Recognition of a UPF0122 protein by a helical minibinder

The surface covered on UPF0122 protein HMPREF1983_00499 from Gemella is mostly helical. It takes in an isoleucine-rich stretch near the N-terminus, a run of aromatic residues leading into a loop, and several acidic side chains.

Target sequence: MEIEKIIQITQLYDFYSELLSEKQKQYLNDYFFYDLSLTEISENYSISKQAVSNNIKRTVAELEQFEEKLNLIKLNNERLFLLNEIKKITDNRDILDYIYQLEKLEN

Starting minibinder, 78 residues: PSRREEARRALLSALETLSELRDEAERRGHEGPRHHFQMHVDYMEEMAGNEAAFDDPDLVFFVAKYSLKWASYLLARA

A model of the two together, with the target as the first chain:
């Protein structure tokens, strides 16, 4: 179905999930990762299907807005690109070792 | 090995791992995770069968990484 969207949401979640409430994380996990329907989620939490849908829509929009304002994914990609470019122009083992250490800092 | 071949190995490794997680979810009766993992397995199998996909190895690495992200957590929590 929308697997590319799920993969994109997974990346946003990896970078920004600590900024979400527990309820936001629960609904988003159930919907995108556990593949529960809005109906199943609404029944599990005893709230309306519309309330679940609205929460998920706002959560996705918030994740997208966090990236728009903070650019952590964009900056991470730019950092990795530049580190790869530096690797192409040096044979210095010490410099390469620092580059490998820098690449691992994102996690 | 070339970056193309590194990406191929990463994709095939991720595919194998996620297939095992899908099978384990099935054995445990966890239909949600099973279906979620199967969607990613199908996508990665399609990518693996498309030689042109490896002209963009960074996209292949991205798919392999994020298809597996959280998979073990989802299975353990379910």
């Amino acid at each position: 179905m929308e697997i590319e969207k799920i993969i994109q949401i997974t990346q946003l979640y990896d970078f920004y999930s600590e900024l979400l409430s527990e309820k936001q994380k629960q609904y988003l996990n159930d919907y995108f990762f556990y593949d529960l329907s809005l109906t199943e989620i609404s029944e599990n939490y005893s709230i309306s299907k519309q309330a679940v849908s609205n929460n998920i829509k706002r959560t996705v929009a918030e994740l997208e807005q966090f990236e728009e304002k903070l650019n952590l994914i964009k900056l991470n990609n730019e950092r990795l690109f530049l580190l790869n470019e530096i690797k192409k122009i040096t044979d210095n083992r010490d410099i390469l070792d620092y580059i490998y250490q820098l690449e691992k800092l994102e996690n | 090995p070339s970056r193309r071949e590194e990406a191929r190995r990463a994709l095939l490794s991720a595919l194998e791992t996620l297939s095992e997680l899908r099978d384990e979810a099935e054995r445990r009766g966890h239909e949600g995770p099973r279906h979620h993992f199967q969607m990613h397995v199908d996508y990665m199998e399609e990518m693996a069968g498309n030689e042109a996909a490896f002209d963009d190895p960074d996209l292949v690495f991205f798919v392999a990484k994020y298809s597996l992200k959280w998979a073990s957590y989802l299975l353990a929590r379910a």

All structures and effects here come from comparing computer predictions of the complex, and none is measured. The binder faces the target with helices 2 and 4. Each variant is made from, and compared with, the best design so far, called the reference.

The binder mutation P33W replaces a helix 2 proline that rests against target Y34. The variant is a far poorer predicted binder and is set aside. It has no reliable placement on the target, so contacts cannot explain the result, although the bulky indole may simply not fit.

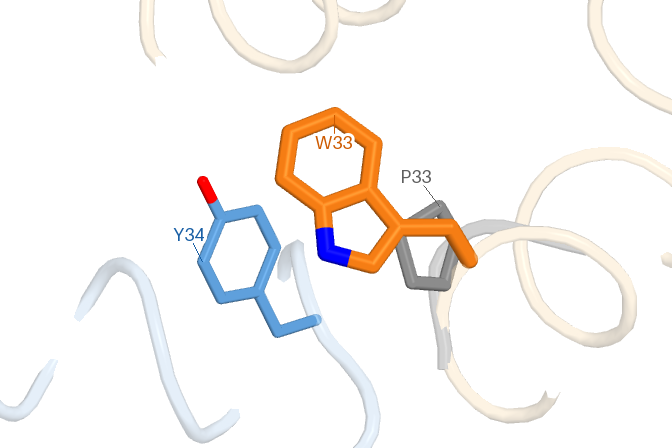
P33W is overlaid on the reference pose beside target Y34, with the old side chain gray, the new one orange and the target blue. Here and below, any dashes link polar atoms that lie close in one sampled model; a bond that most other predictions lack is treated as absent in the text.

On helix 4, W70D puts aspartate in place of a tryptophan that touches target Y13. The modelled interface deteriorates sharply, leaving no well-defined binding mode. Exchanging a large nonpolar group for a carboxylate is probably costly beside target residues that are hydrophobic or already acidic.

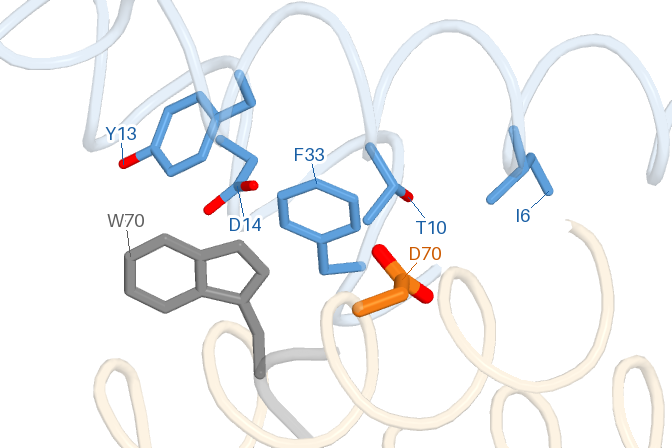
W70D is overlaid on the reference pose with target I6, T10, Y13, D14 and F33.

Y66Q alters a helix 4 tyrosine lying across target T10, Q11 and D14. This is predicted to weaken binding greatly, and the binder's position becomes uncertain. Glutamine can form hydrogen bonds but lacks the broad, rigid ring that presumably seats the binder on this target helix.

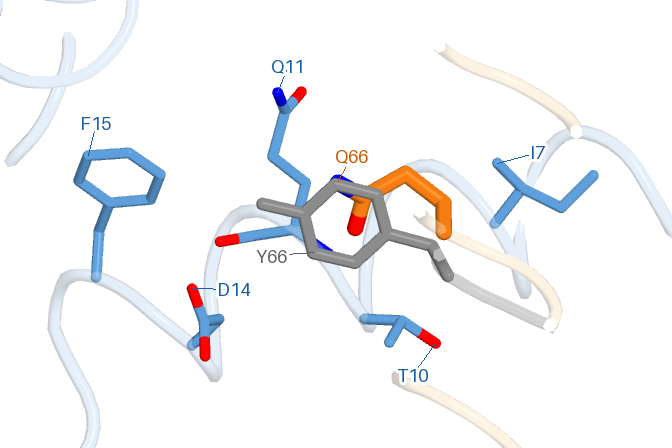
Y66Q appears with target I7, T10, Q11, D14 and F15.

V63A+Y66R changes the same tyrosine together with a nearby valine that only grazes target I7. The pair is computed to be highly unfavorable, again with no dependable placement, and the starting design remains the reference. The result is consistent with a need for the ring at binder position 66, but V63A may also contribute.

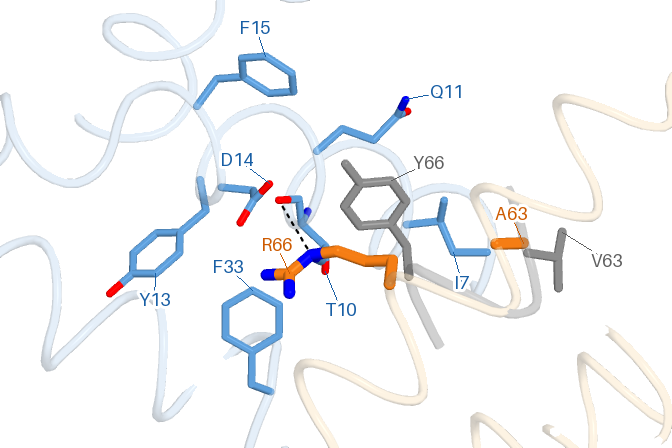
V63A+Y66R is shown with target I7, T10, Q11, Y13, D14, F15 and F33.

Farther along helix 4, L74T replaces a leucine that contacts target F33 and Y34 and hydrogen-bonds to Y34 through its backbone. The modelled interface improves, and this variant becomes the reference. The threonine stays against target F33 and forms a hydrogen bond to its backbone. Elsewhere, binder R3 meets target N84, while binder R77 loses its hydrogen bond to target Y34. A small side chain with both a methyl and a hydroxyl plausibly suits a site where an aromatic ring adjoins accessible backbone.

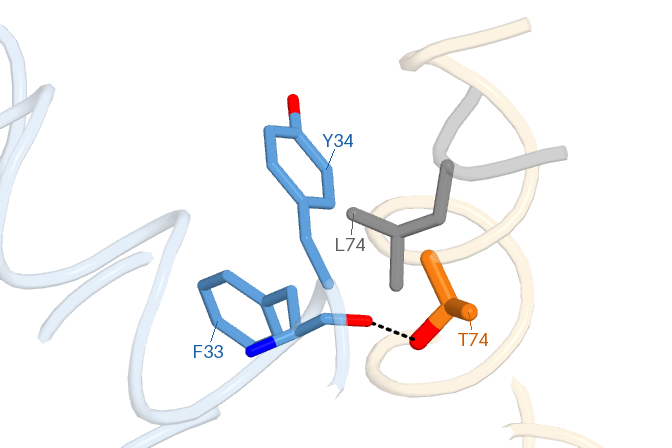
L74T is drawn beside target F33 and Y34.

G32R+W70L involves both binding helices. In the reference, binder G32 makes only glancing contact with target D35, while W70 now lies against target I6, T10 and F33 and hydrogen-bonds to the backbone of F32. The variant is a better predicted binder, and both mutations are carried forward. The arginine extends along target Y34 and L36, bonds to the D35 backbone and forms a salt bridge with E40. The leucine preserves the tryptophan's packing without its hydrogen bond, and binder H36 exchanges a bond to target D35 for one to the F33 backbone. Neither mutation can be credited alone, but comparison with W70D suggests that position 70 needs nonpolar bulk more than an indole in particular.

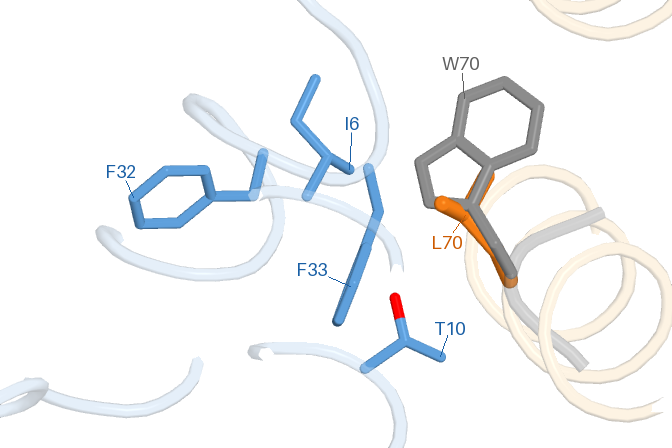
W70L is shown among target I6, T10, F32 and F33.

Near the end of helix 4, R77Q replaces an arginine that now pairs with target D30 and leans on Y34. The mutation is predicted to weaken binding and is not kept. Glutamine touches target N29 and Y34 but cannot make the salt bridge, which is the likely cost. Binder T74 also loses a contact with target Y34.

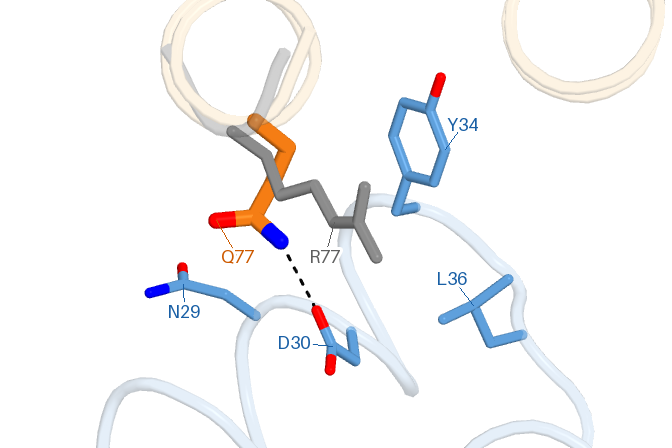
R77Q appears with target N29, D30, Y34 and L36.

Y66F+K69A removes the hydroxyl from the tyrosine covering target T10, Q11 and D14, and truncates a helix 4 lysine that forms a salt bridge with D14. The computed effect is strongly unfavorable, and no trustworthy arrangement of the complex emerges. Keeping the ring is therefore not sufficient, although the roles of the hydroxyl and the lysine cannot be separated.

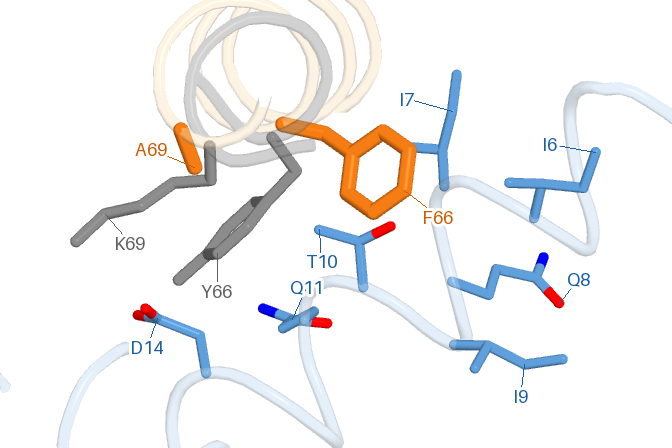
Y66F+K69A is overlaid on the reference pose with target I6 through Q11 and D14.

Y43F+K69R+T74V+R77I alters several polar contacts. Binder Y43, on helix 2, covers target I3, E4 and I7 and hydrogen-bonds to E4. Binder K69 and R77 pair with target D14 and D30, respectively, and T74 bonds to the target F33 backbone. This is a much poorer predicted binder, with no settled position, so the reference stands. Although arginine keeps the charge at position 69, the other mutations each delete a bonding group, and the combined loss may be too great.

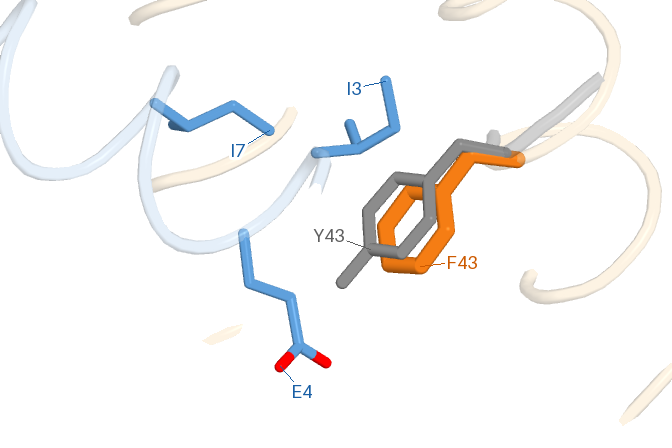
Y43F is overlaid on the reference pose beside target I3, E4 and I7.

K65G removes a helix 4 side chain that forms a salt bridge with target E106. The modelled interface deteriorates severely, and lysine is retained. Glycine makes no lasting contact with the target, and binder T74 parts from target Y34, although binder K69 now reaches target T10. The missing ion pair is a likely cause, perhaps compounded by glycine's tendency to destabilize helices.

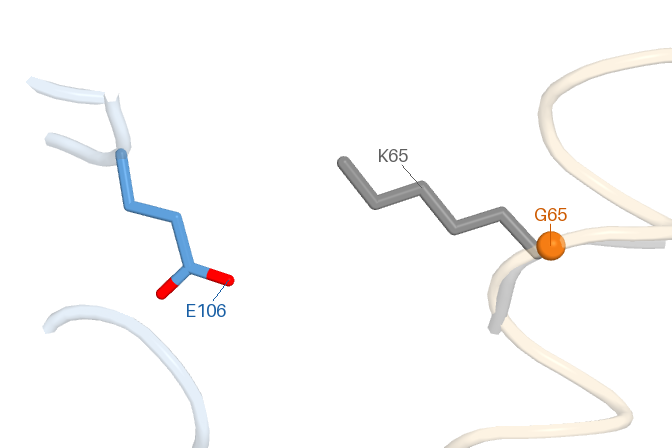
K65G is drawn with target E106.

On helix 2, H36K replaces a histidine that touches target F33 and D35 and bonds to the F33 backbone. The change is predicted to strengthen binding and joins the reference. Lysine keeps both neighbors, bonds instead to the backbone of target F32, and adds a salt bridge with D35. Its reach and dependable positive charge probably let it satisfy a carbonyl and a carboxylate together.

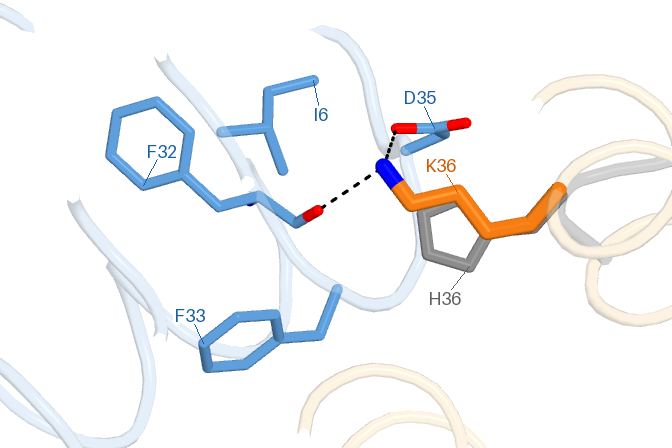
H36K is shown with target I6, F32, F33 and D35.

R3L+R32V+F62R+A78L spans the binder. R3, on helix 1, brushes target N84; R32 engages target Y34, D35, L36 and E40; F62, on helix 4, covers target I7, Q8 and Q11; and the terminal A78 touches target Y34. The combination is computed to be very unfavorable and is dropped. The binder shifts on the target, with V32 and L78 finding no steady partner and R62 retaining only target Q11, although L3 settles against target N84. Losing both the arginine network and the aromatic cover could explain this, but no mutation is isolated.

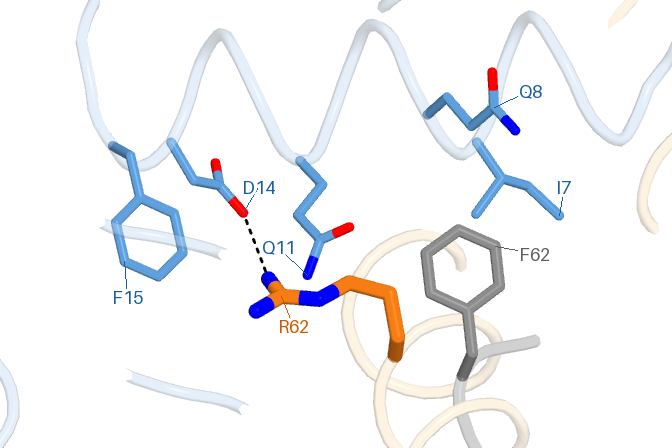
F62R appears with target I7, Q8, Q11, D14 and F15.

In P33V+H35R+H40I+L59Y, the outgoing binder residues P33 and H40 touch target Y34 and I3, respectively, while H35 and L59 have no persistent target contact. The modelled interface improves, and the whole set enters the reference. Y59, on helix 4, lies against target E4 and hydrogen-bonds to it, as binder Y43 gives up its own bond there. I40 keeps the contact with target I3, V33 only skims target Y34, and R35 remains unengaged. The tyrosine's reach and a nonpolar partner for target I3 are plausible contributors, though their shares are unknown.

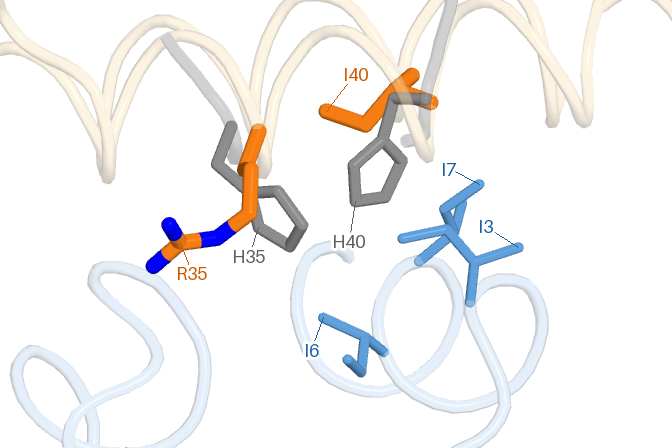
H35R+H40I is shown with target I3, I6 and I7.

Y73R+T74I changes adjacent residues of helix 4. The tyrosine contacts target T10, Y13 and F33 and hydrogen-bonds to D14, and the threonine bonds to the F33 backbone. The variant is a poorer predicted binder, leaving the reference unchanged. Arginine still meets target Y13 and F33, and isoleucine meets F33, but both hydrogen bonds and the T10 contact disappear. A new bond from binder Y66 to target D14 apparently does not compensate.

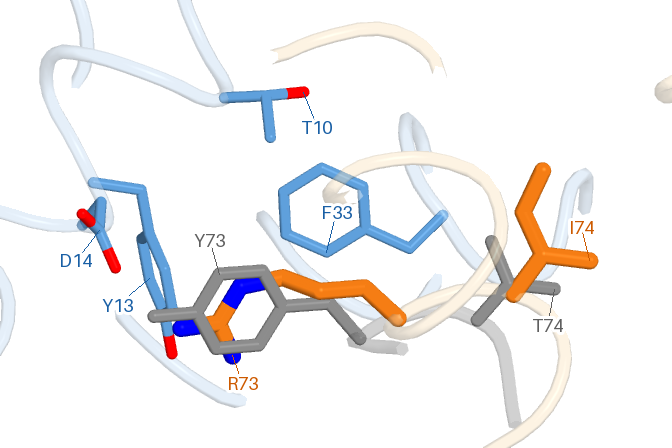
Y73R+T74I is drawn with target T10, Y13, D14 and F33.

R3L+R32Y+K36L+F62L replaces the arginine near target N84, the basic residues paired with target E40 and D35, and the ring over target I7, Q8 and Q11. Binding is predicted to weaken greatly, and none of these mutations is kept. Binder Y32 still contacts target Y34 and L36 and hydrogen-bonds to E40, but both salt bridges are gone. Binder L36 touches only target F33, L62 scarcely reaches target I7 and Q11, and L3 has no stable partner. Binder Y59 also loses target E4. Reduced charge pairing and looser packing probably act together.

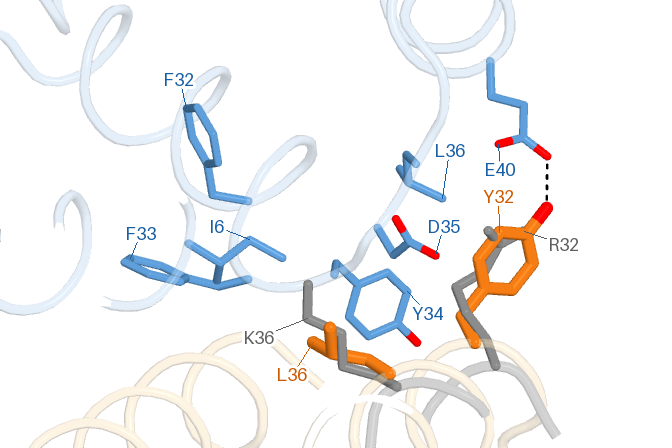
R32Y+K36L appears with target I6, F32, F33, Y34, D35, L36 and E40.

M39E replaces a helix 2 methionine in marginal contact with target I3 and D35. Predicted binding is essentially unchanged, and the reference keeps methionine. Glutamate rests against target I3 but brings its negative charge close to D35. These effects may cancel, or the position may matter little.

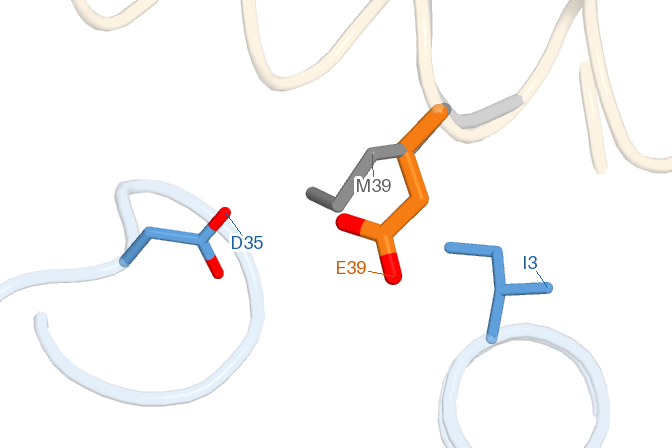
M39E is shown with target I3 and D35.

The best design overall carries G32R+P33V+H35R+H36K+H40I+L59Y+W70L+L74T. It is a far better predicted binder than the starting design, and its interface is modelled with confidence.

Final sequence: PSRREEARRALLSALETLSELRDEAERRGHERVRRKFQMIVDYMEEMAGNEAAFDDPDYVFFVAKYSLKLASYTLARA

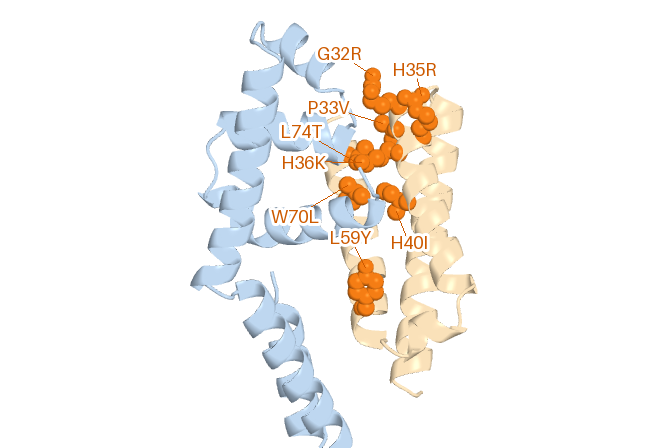
The final complex shows the target in pale blue and the binder in pale orange, with side chains that differ from the start as orange spheres.

The predictions favor a binder with a nonpolar and aromatic center bordered by positive charges. In the center, binder I40, Y43, F62, Y66, L70 and Y73 cover the target's N-terminal helix and F33. Around them, long basic side chains meet target acids: R32 with E40, K36 with D35, K65 with E106, K69 with D14 and R77 with D30. Single mutations support the charges at binder positions 36, 65 and 77, while the evidence for 32 and 69 comes from combinations. A small hydroxyl-bearing residue at binder position 74 suits the target F33 backbone, and tyrosine at 59 can reach target E4.

The same predictions argue against tryptophan at binder position 33, an acid at 70, loss of the ring at 66 and glycine at 65. They also disfavor combinations that trade salt bridges and hydrogen bonds for nonpolar contact alone.